Q: How does a nanobody grip a site that mixes exposed aromatic and aliphatic side chains with both acidic and basic ones? The target is a zinc finger ZPR1-type domain-containing protein from the TACK group.

Target: MSDSVPQTKPVWTVIVQCPRCGGDMQVSDYIYEMPIVGKVLISSGKCVKCGYRHSDARAMESHGPQRLVLRVEGPEDLNALVIRSSSASIRMPELGVEINPGPAAQGFITTVEGVLDRVLQVLDALRDDPDVNKEEWARRRREVVEAKEGKRKFTFIIEDPEGVSRIVSDKAERERLYSGYIA

Starting nanobody: QVQLQESGGGLVQAGGSLRLSCTTSGFTSNIFVLSWFRQAPGEEREFVGAIIVIFGSTDYADSVEGRFTISRDNAKNTFYLQMNSLKTEDTAVYYCARANFFNAGFYGEEDYDVWGQGTQVTVSS

Folding the sequences together gives this model.
């Protein structure tokens, strides 16, 4: 038992190259137990040279390549727990949102609403980008805000070739990738 | 809307104790991290400690570990920072903050989307 603190301790630590600057970045892995999901693995690190932050999250049990689909229709759906691994994509077609996997992709634990908050952060970072049509930007932002407020229904999709992402909801449907189901 | 309000700051003698409160409103789930940060004059805001609400676990900066304890009263939506064995170096404005994402072992202020107004703690020698 660690000395008197319900302290998060990493199960191991590794040095990797920062994907932004190439400097050393210490990445630590943590294991947590969650209701329903079971054990989850969280990886996190910060590059000491440039400040780049690495985050990943995954269920330790894999369900194989899969698509998770949740129709978001009310507050309980917005509050559904989401584990998104860095290998997964997130799509919300009605909102025009696509979040892709990749070596710099961030994995996380949040809610569906929390994913919408991350989308708003990205949209707000693009406000003054000269390549962005301001009218389209404003429309997309309004749609995401309406979705976050429960005023717009949408479909929340996670595709994960490693099967380590989760949507915790009785309404969520699981489809095997490459099993013949096409949305 | 999610809101945070700190209270309990004040003047305290070195070696003494003080308890800060963070009252939350508008929270609809337990999927968040609640953290305390502090900022001394002329310095950057620094992490003090966090409670990872979904797991019920806490984490602390090295400079306060063993002296500060975070706890909660979920029935009142209040979180506490118990500060013991205070030092003059603990003098700062203390903020509570909420993140709706969880990143274990890494608590930069950029992850926090809701902040309180801050409460001054002054530790005299």
């Amino acid at each position: 038992m660690s000395d008197s603190v319900p302290q998060t301790k990493p199960v191991w630590t590794v040095i990797v190259q920062c994907p932004r600057c190439g400097g050393d970045m210490q990445v630590s892995d943590y294991i947590y137990e969650m209701p329903i999901v079971g054990k989850v693995l969280i990886s996190s690190g910060k590059c000491v040279k440039c400040g780049y932050r690495h985050s990943d999250a995954r269920a330790m049990e894999s369900h194989g390549p899969q698509r998770l689909v949740l129709r978001v229709e009310g507050p309980e759906d917005l509050n559904a727990l989401v584990i998104r691994s860095s290998s997964a994509s997130i799509r919300m077609p009605e909102l025009g949102v696509e979040i892709n996997p990749g070596p710099a992709a961030q994995g996380f634990i949040t809610t569906v609403e929390g994913v919408l908050d991350r989308v708003l952060q990205v949209l707000d970072a693009l406000r003054d980008d000269p390549d962005v049509n301001k009218e389209e930007w404003a429309r997309r932002r309004r749609e995401v805000v309406e979705a976050k407020e429960g005023k717009r229904k949408f479909t929340f999709i996670i595709e994960d070739p490693e099967g380590v992402s989760r949507i915790v909801s009785d309404k969520a449907e699981r489809e095997r990738l490459y099993s013949g189901y096409i949305a | 809307q999610v809101q945070l309000q700190e209270s309990g700051g004040g003047l305290v003698q070195a070696g003494g104790s003080l308890r800060l409160s963070c009252t939350t409103s508008g929270f609809t789930s337990n999927i968040f991290v609640l953290s305390w940060f502090r900022q001394a004059p002329g310095e950057e805001r620094e992490f003090v400690g966090a409670i990872i609400v979904i797991f019920g676990s806490t984490d602390y900066a090295d400079s306060v570990e063993g002296r500060f304890t975070i706890s909660r009263d979920n029935a009142k939506n209040t979180f506490y920072l118990q500060m013991n064995s205070l030092k003059t170096e603990d003098t700062a404005v203390y903020y509570c903050a909420r993140a709706n994402f969880f990143n274990a072992g890494f608590y930069g202020e950029e992850d926090y989307d809701v902040w309180g107004q801050g409460t001054q703690v002054t530790v005299s020698s």

A: It must cover the oily surface while accommodating the charges. All structures and binding changes here are predictions, not measurements, and numbering is sequential, not an antibody scheme. Initially, CDR1's I31 rests on target L81, T110 and T111, and CDR2 covers target P6, Y32 and M34. CDR3 spans the target's strands and the helix carrying D117 and R118.

Q: The starting nanobody is our reference until something beats it. Would swapping it for D59N/N100Y improve our hit?

A: No, a large predicted setback. Binder D59 grazes target Q7, while N100 hydrogen-bonds to target T110 and D117. The variant cannot be placed reliably, so contacts cannot show which mutation is responsible.

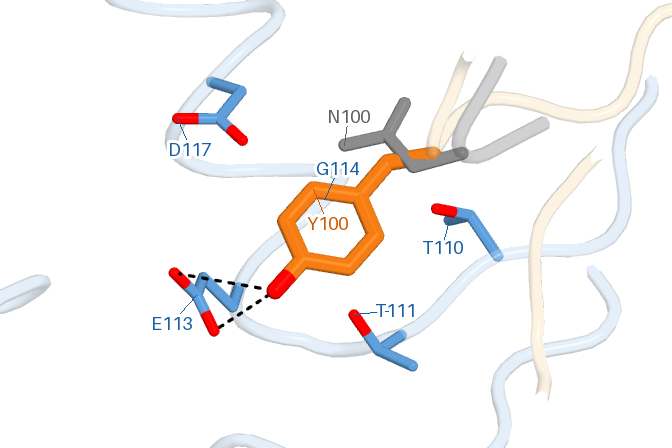
N100Y near target T110 and D117, with the old side chain gray, the new one orange and target residues blue. Only one of the repeated predictions is pictured each time, with dashes for its possible hydrogen bonds; the text counts only contacts that most of the models share.

Q: Is F55G/S57A expected to keep, gain or lose binding?

A: Likely to lose binding. F55 covers target Y32 and M34, whereas glycine only brushes E33 and P35. Alanine also gives up S57's contact with target P6. Together they probably leave too much hydrophobic surface uncovered.

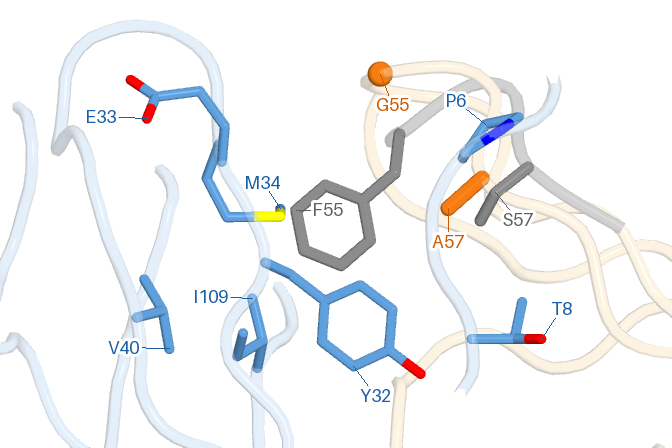
F55G/S57A beside target P6, Y32 and M34.

Q: What would you expect from I52S/N103S?

A: Expect roughly unchanged binding. Position 52 loses a marginal contact with target T8, position 103 its hydrogen bond to target S55, and I31 its contact with target T110. None seems essential here.

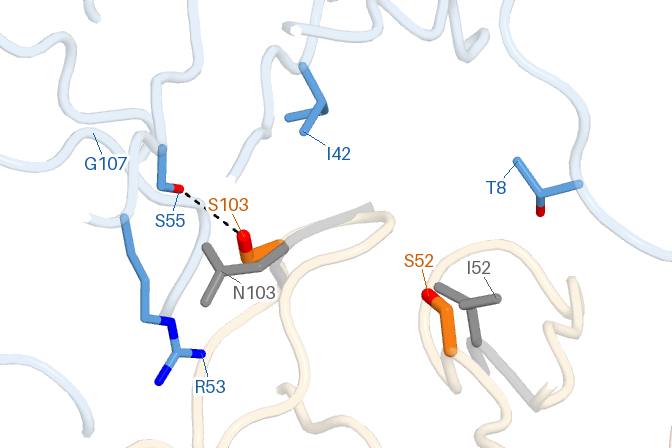
I52S/N103S near target T8, I42 and S55.

Q: Is F101Y a weaker or stronger partner?

A: Neither, by prediction. The ring still lies against target T110, though no longer against R118, and the added hydroxyl finds no hydrogen-bond partner on the target.

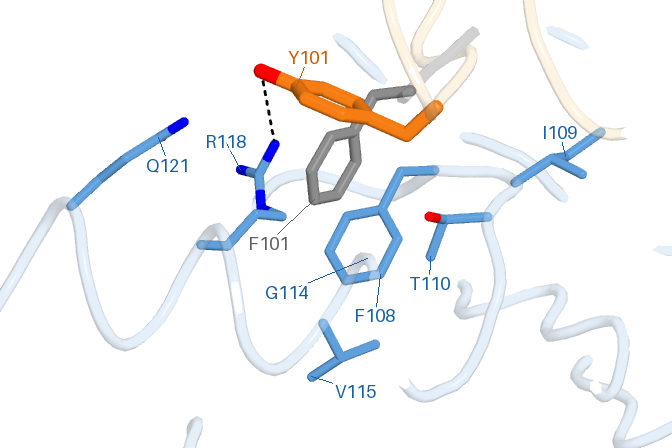
F101Y with target T110 and R118.

Q: Would N100Y/F102Y/F106V improve on the reference?

A: No, a computed setback. Y100 trades hydrogen bonds with target T110 and D117 for one with Q121. F102 nestles among target Y32, I42 and I109 and pairs with I109's backbone, but Y102 merely skims I109. V106 loses a faint touch on target R53. The damage at 102 looks important, but this round does not isolate it.

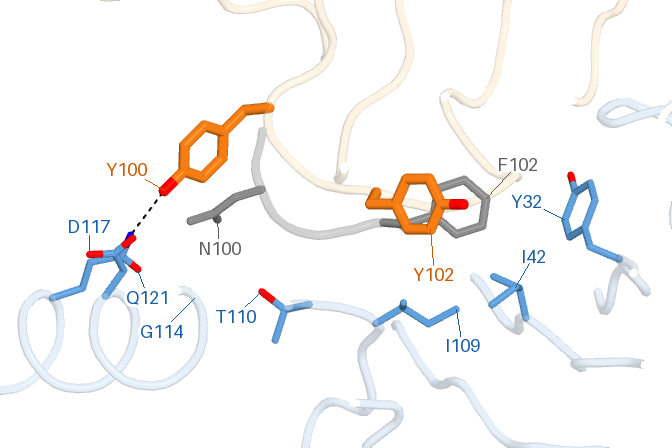
N100Y/F102Y among target I42, I109, D117 and Q121.

Q: Should A104Q keep, gain or lose binding?

A: It is predicted to lose binding. Alanine fits against target Y30 and Y32, with a backbone hydrogen bond to S44. Glutamine retains only the Y30 contact, suggesting that a long polar side chain fits this aromatic patch poorly.

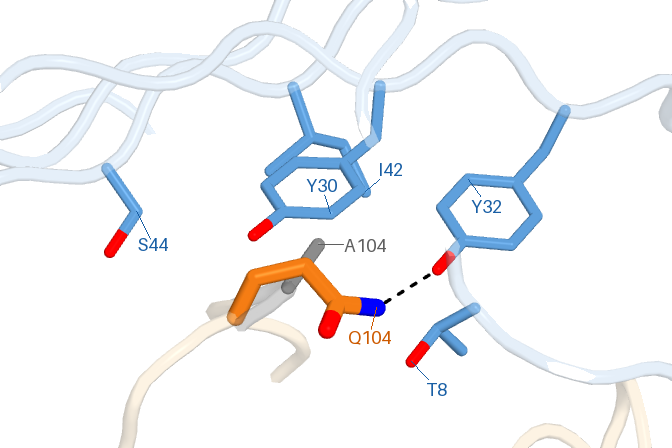
A104Q beside target Y30, Y32 and S44.

Q: What would you expect with E110Q?

A: Expect about the same binding. Neither side chain holds a lasting contact with the target, so removing the charge seems to matter little in this design.

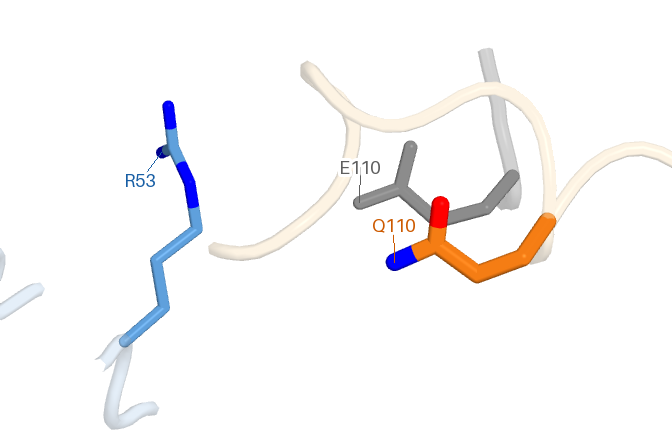
E110Q and target R53.

Q: Does G108W make a weaker or stronger partner?

A: Apparently neither, in the model. Tryptophan reaches target K46 and R53, which glycine does not, yet the extra contact brings no evident benefit.

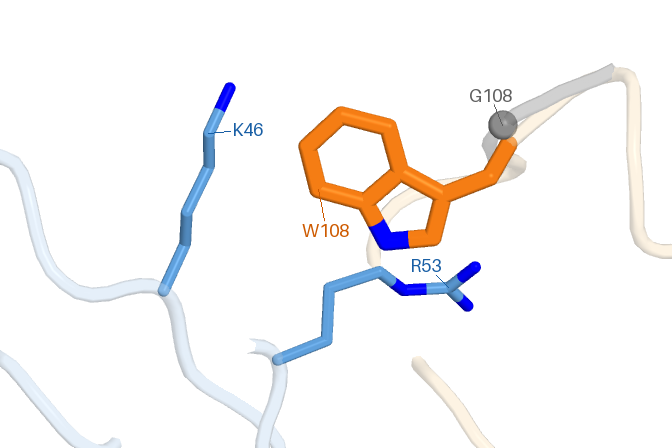
G108W near target K46 and R53.

Q: Would switching to F55V improve our hit?

A: Yes, a predicted improvement, and it becomes the reference. Valine keeps the contacts with target Y32 and M34, while binder S57 and T58 gain hydrogen bonds to target T8 and P6, respectively. A smaller hydrophobic group may let CDR2 settle against that loop while supplying the packing that glycine lacks.

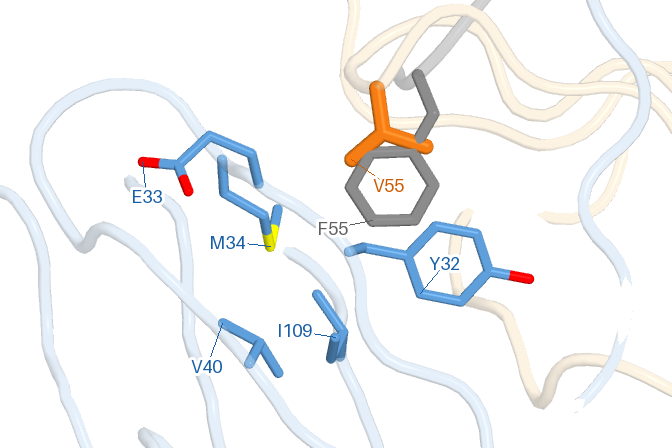
F55V beside target Y32 and M34.

Q: Is adding S57L/F106T expected to keep, gain or lose binding?

A: A gain is expected, and both mutations join the reference. Leucine gives up serine's hydrogen bonds to target T8 but lies across P6, T8 and Y32. At 106, a ring leaning on target K46 and R53 becomes a threonine that fits against S44 and G45 and hydrogen-bonds to R53. Either change could outweigh V55's lost contact with target M34.

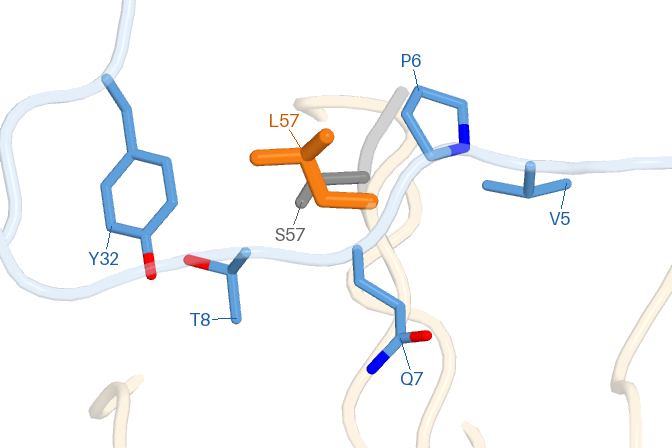
S57L with target P6, T8 and Y32.

Q: What would you expect if A104P were applied?

A: Expect weaker binding, likely. Proline keeps alanine's contacts with target Y30, Y32, I42 and S44, but the nanobody shifts. Binder I31 leaves target L81, T110 and T111, and binder F32 moves onto target L81 and I109. The cost may lie in that rearrangement.

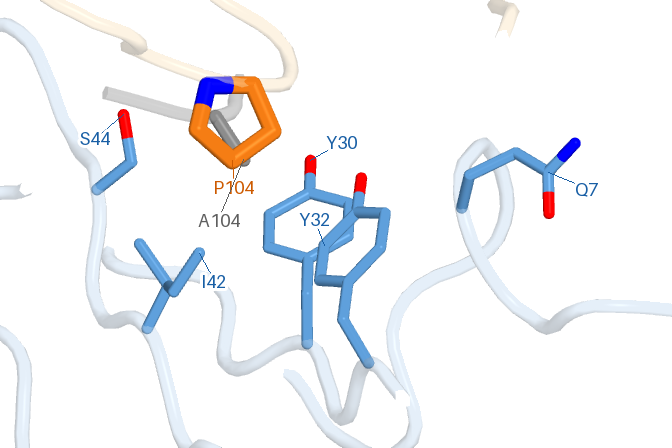
A104P among target Y30, Y32, I42 and S44.

Q: Is the F101E variant weaker or stronger?

A: Weaker, the prediction suggests. Glutamate keeps the contacts with target T110 and R118 and adds a salt bridge to R118. However, the nanobody again shifts, displacing its I31, and the new charge pair apparently cannot compensate.

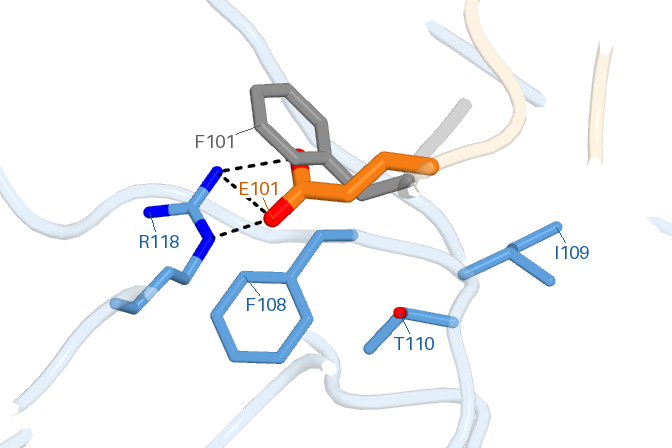
F101E near target T110 and R118.

Q: Would replacing the reference with its L57D/N100R/A104P variant help?

A: Yes, a computed improvement, and all three are carried forward. Where asparagine hydrogen-bonds to target D117, arginine forms salt bridges with both E113 and D117, rests on G114 and keeps the backbone bond to T110. D57 still touches target P6 and Y32, and P104 preserves alanine's contacts. Matching the acidic helix is a plausible source of the gain, though not isolated here. Proline is unfavorable alone, so its companions evidently matter.

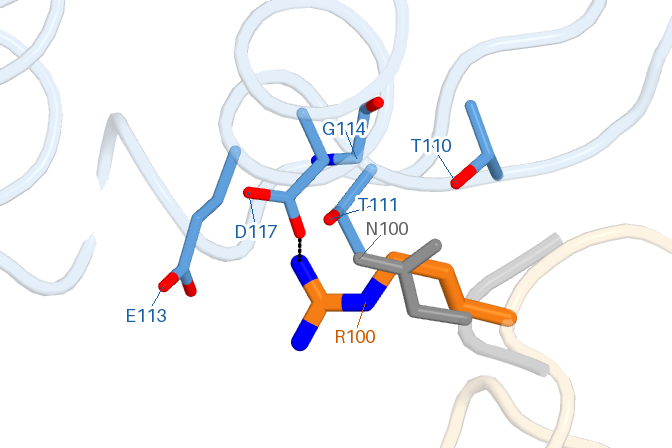
N100R beside target E113, G114 and D117.

Q: Should I54M/R100H/G105V keep, gain or lose binding?

A: A large loss is predicted. Histidine, mostly neutral, replaces the salt bridges with hydrogen bonds to target T111 and D117. M54 stays on target M34 and P35, and V105 presses on target Y30 and S44, while CDR2 loses contacts, including T58's backbone pairing with target P6. Lost charge and crowding at 105 could both contribute.

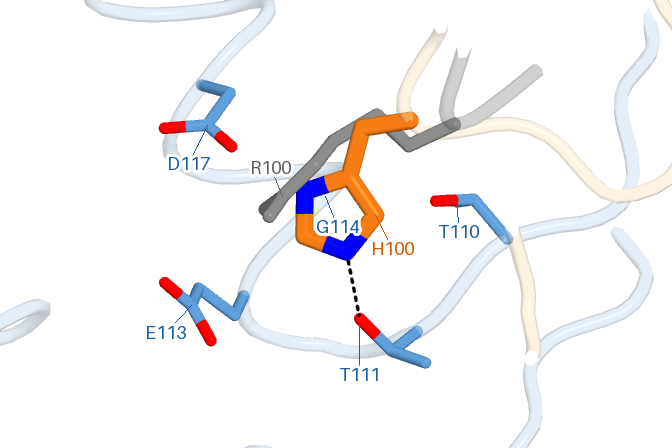
R100H with target T111, E113 and D117.

Q: What would you expect of P104W?

A: Expect much weaker binding. Tryptophan reaches target T8 and hydrogen-bonds to Y32, but leaves I42, and binder D57 comes off target P6. As with glutamine, the side chain seems too large to sit well here.

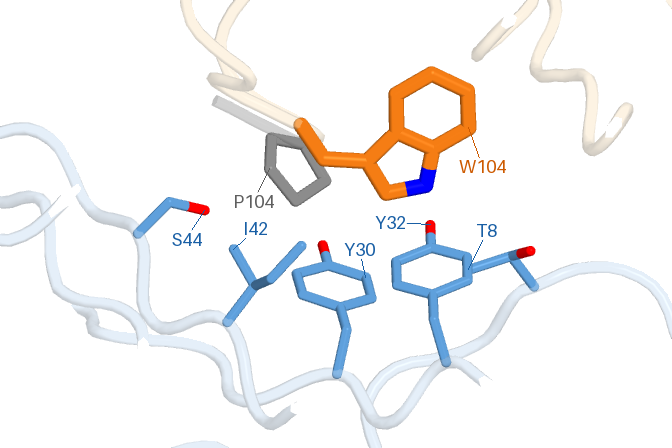
P104W among target T8, Y30, Y32 and I42.

Q: Is T28L/I52M a weaker or stronger partner?

A: Weaker, as modelled. Leucine touches target P75 but cannot make threonine's side-chain hydrogen bond to N79. Methionine only grazes target Y32, where isoleucine sits against it, and binder I31 loses target L81 and T110. Either mutation could be responsible.

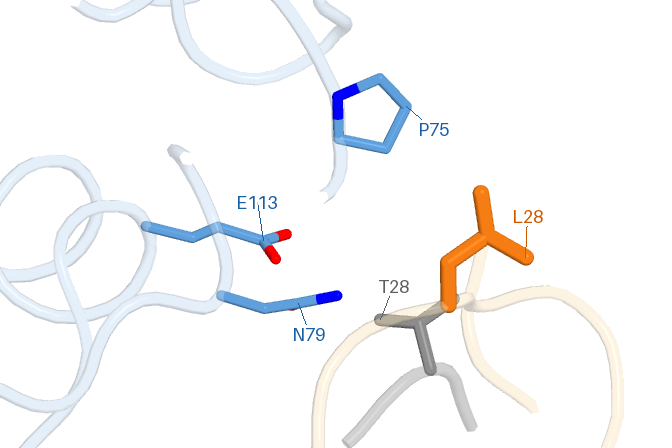
T28L near target P75 and N79.

Q: Would G105H improve our hit?

A: No, a predicted setback. Glycine hardly meets target Y30, whereas histidine lies against it and hydrogen-bonds to Y32. But binder P104 loses target Y30, and CDR2 loses contacts with target P6 and T8. The added bulk seems to displace its neighbors.

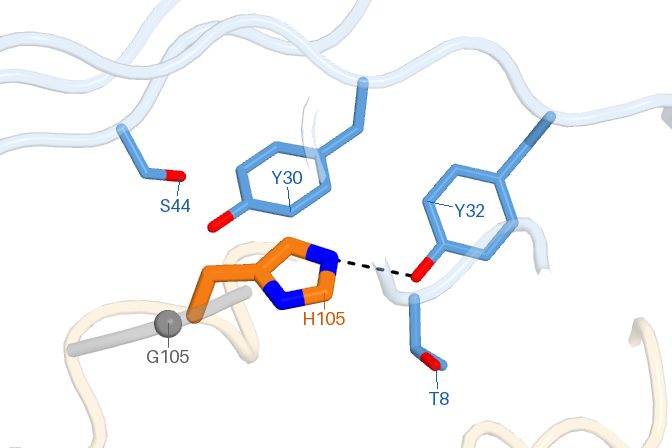
G105H beside target Y30 and Y32.

Q: Is D57S/R100N expected to keep, gain or lose binding?

A: It is expected to lose a great deal. Restoring these starting residues removes the salt bridges to target E113 and D117 and leaves position 57 with only glancing contacts. CDR1 also releases target N79. This supports the value of D57 and R100 together, without separating them.

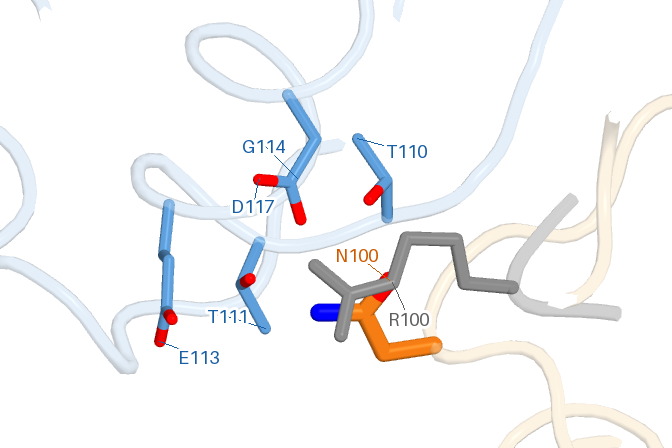
R100N with target T110, E113 and D117.

Q: Which design comes out best overall?

A: The one carrying F55V/S57D/N100R/A104P/F106T. It is predicted to bind far better than the start, with a confidently modelled interface.

Final nanobody: QVQLQESGGGLVQAGGSLRLSCTTSGFTSNIFVLSWFRQAPGEEREFVGAIIVIVGDTDYADSVEGRFTISRDNAKNTFYLQMNSLKTEDTAVYYCARARFFNPGTYGEEDYDVWGQGTQVTVSS

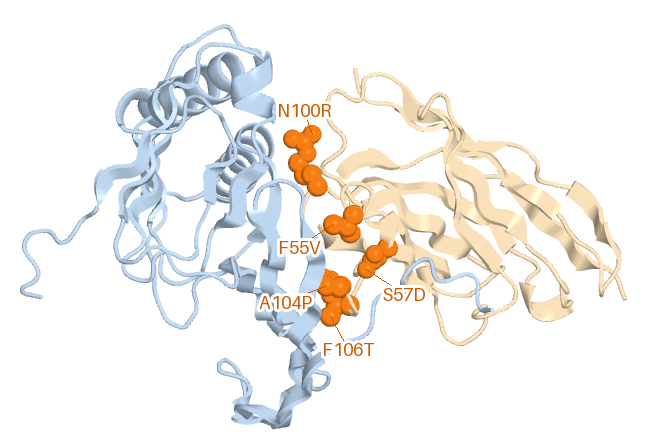
The final complex, with the target pale blue, the binder pale orange and side chains that differ from the start as orange spheres.

Q: What does this target want from a binder?

A: The predictions favor compact side chains on its strands and positive charge at its acidic helix. In CDR3, that means arginine at 100 facing target E113 and D117, an aromatic ring at 101 over target T110, and phenylalanine at 102 on target I42 and I109. Position 104 is best kept compact, with proline favored only alongside D57 and R100, while 105 stays glycine. Threonine at 106, also introduced in combination, offers target R53 a hydrogen bond.

In CDR2, they favor a modest hydrophobic residue such as valine at 55 against target Y32 and M34, with T58 pairing its backbone to target P6 and T8. In CDR1, they favor polar T28 at target N79 and aliphatic I31 on target L81, T110 and T111.

They argue against bulk at 104 or 105, glutamate at 101, and stripping side chains from 55 and 57 together. A new contact is seldom predicted to pay when it unseats those the loops already make.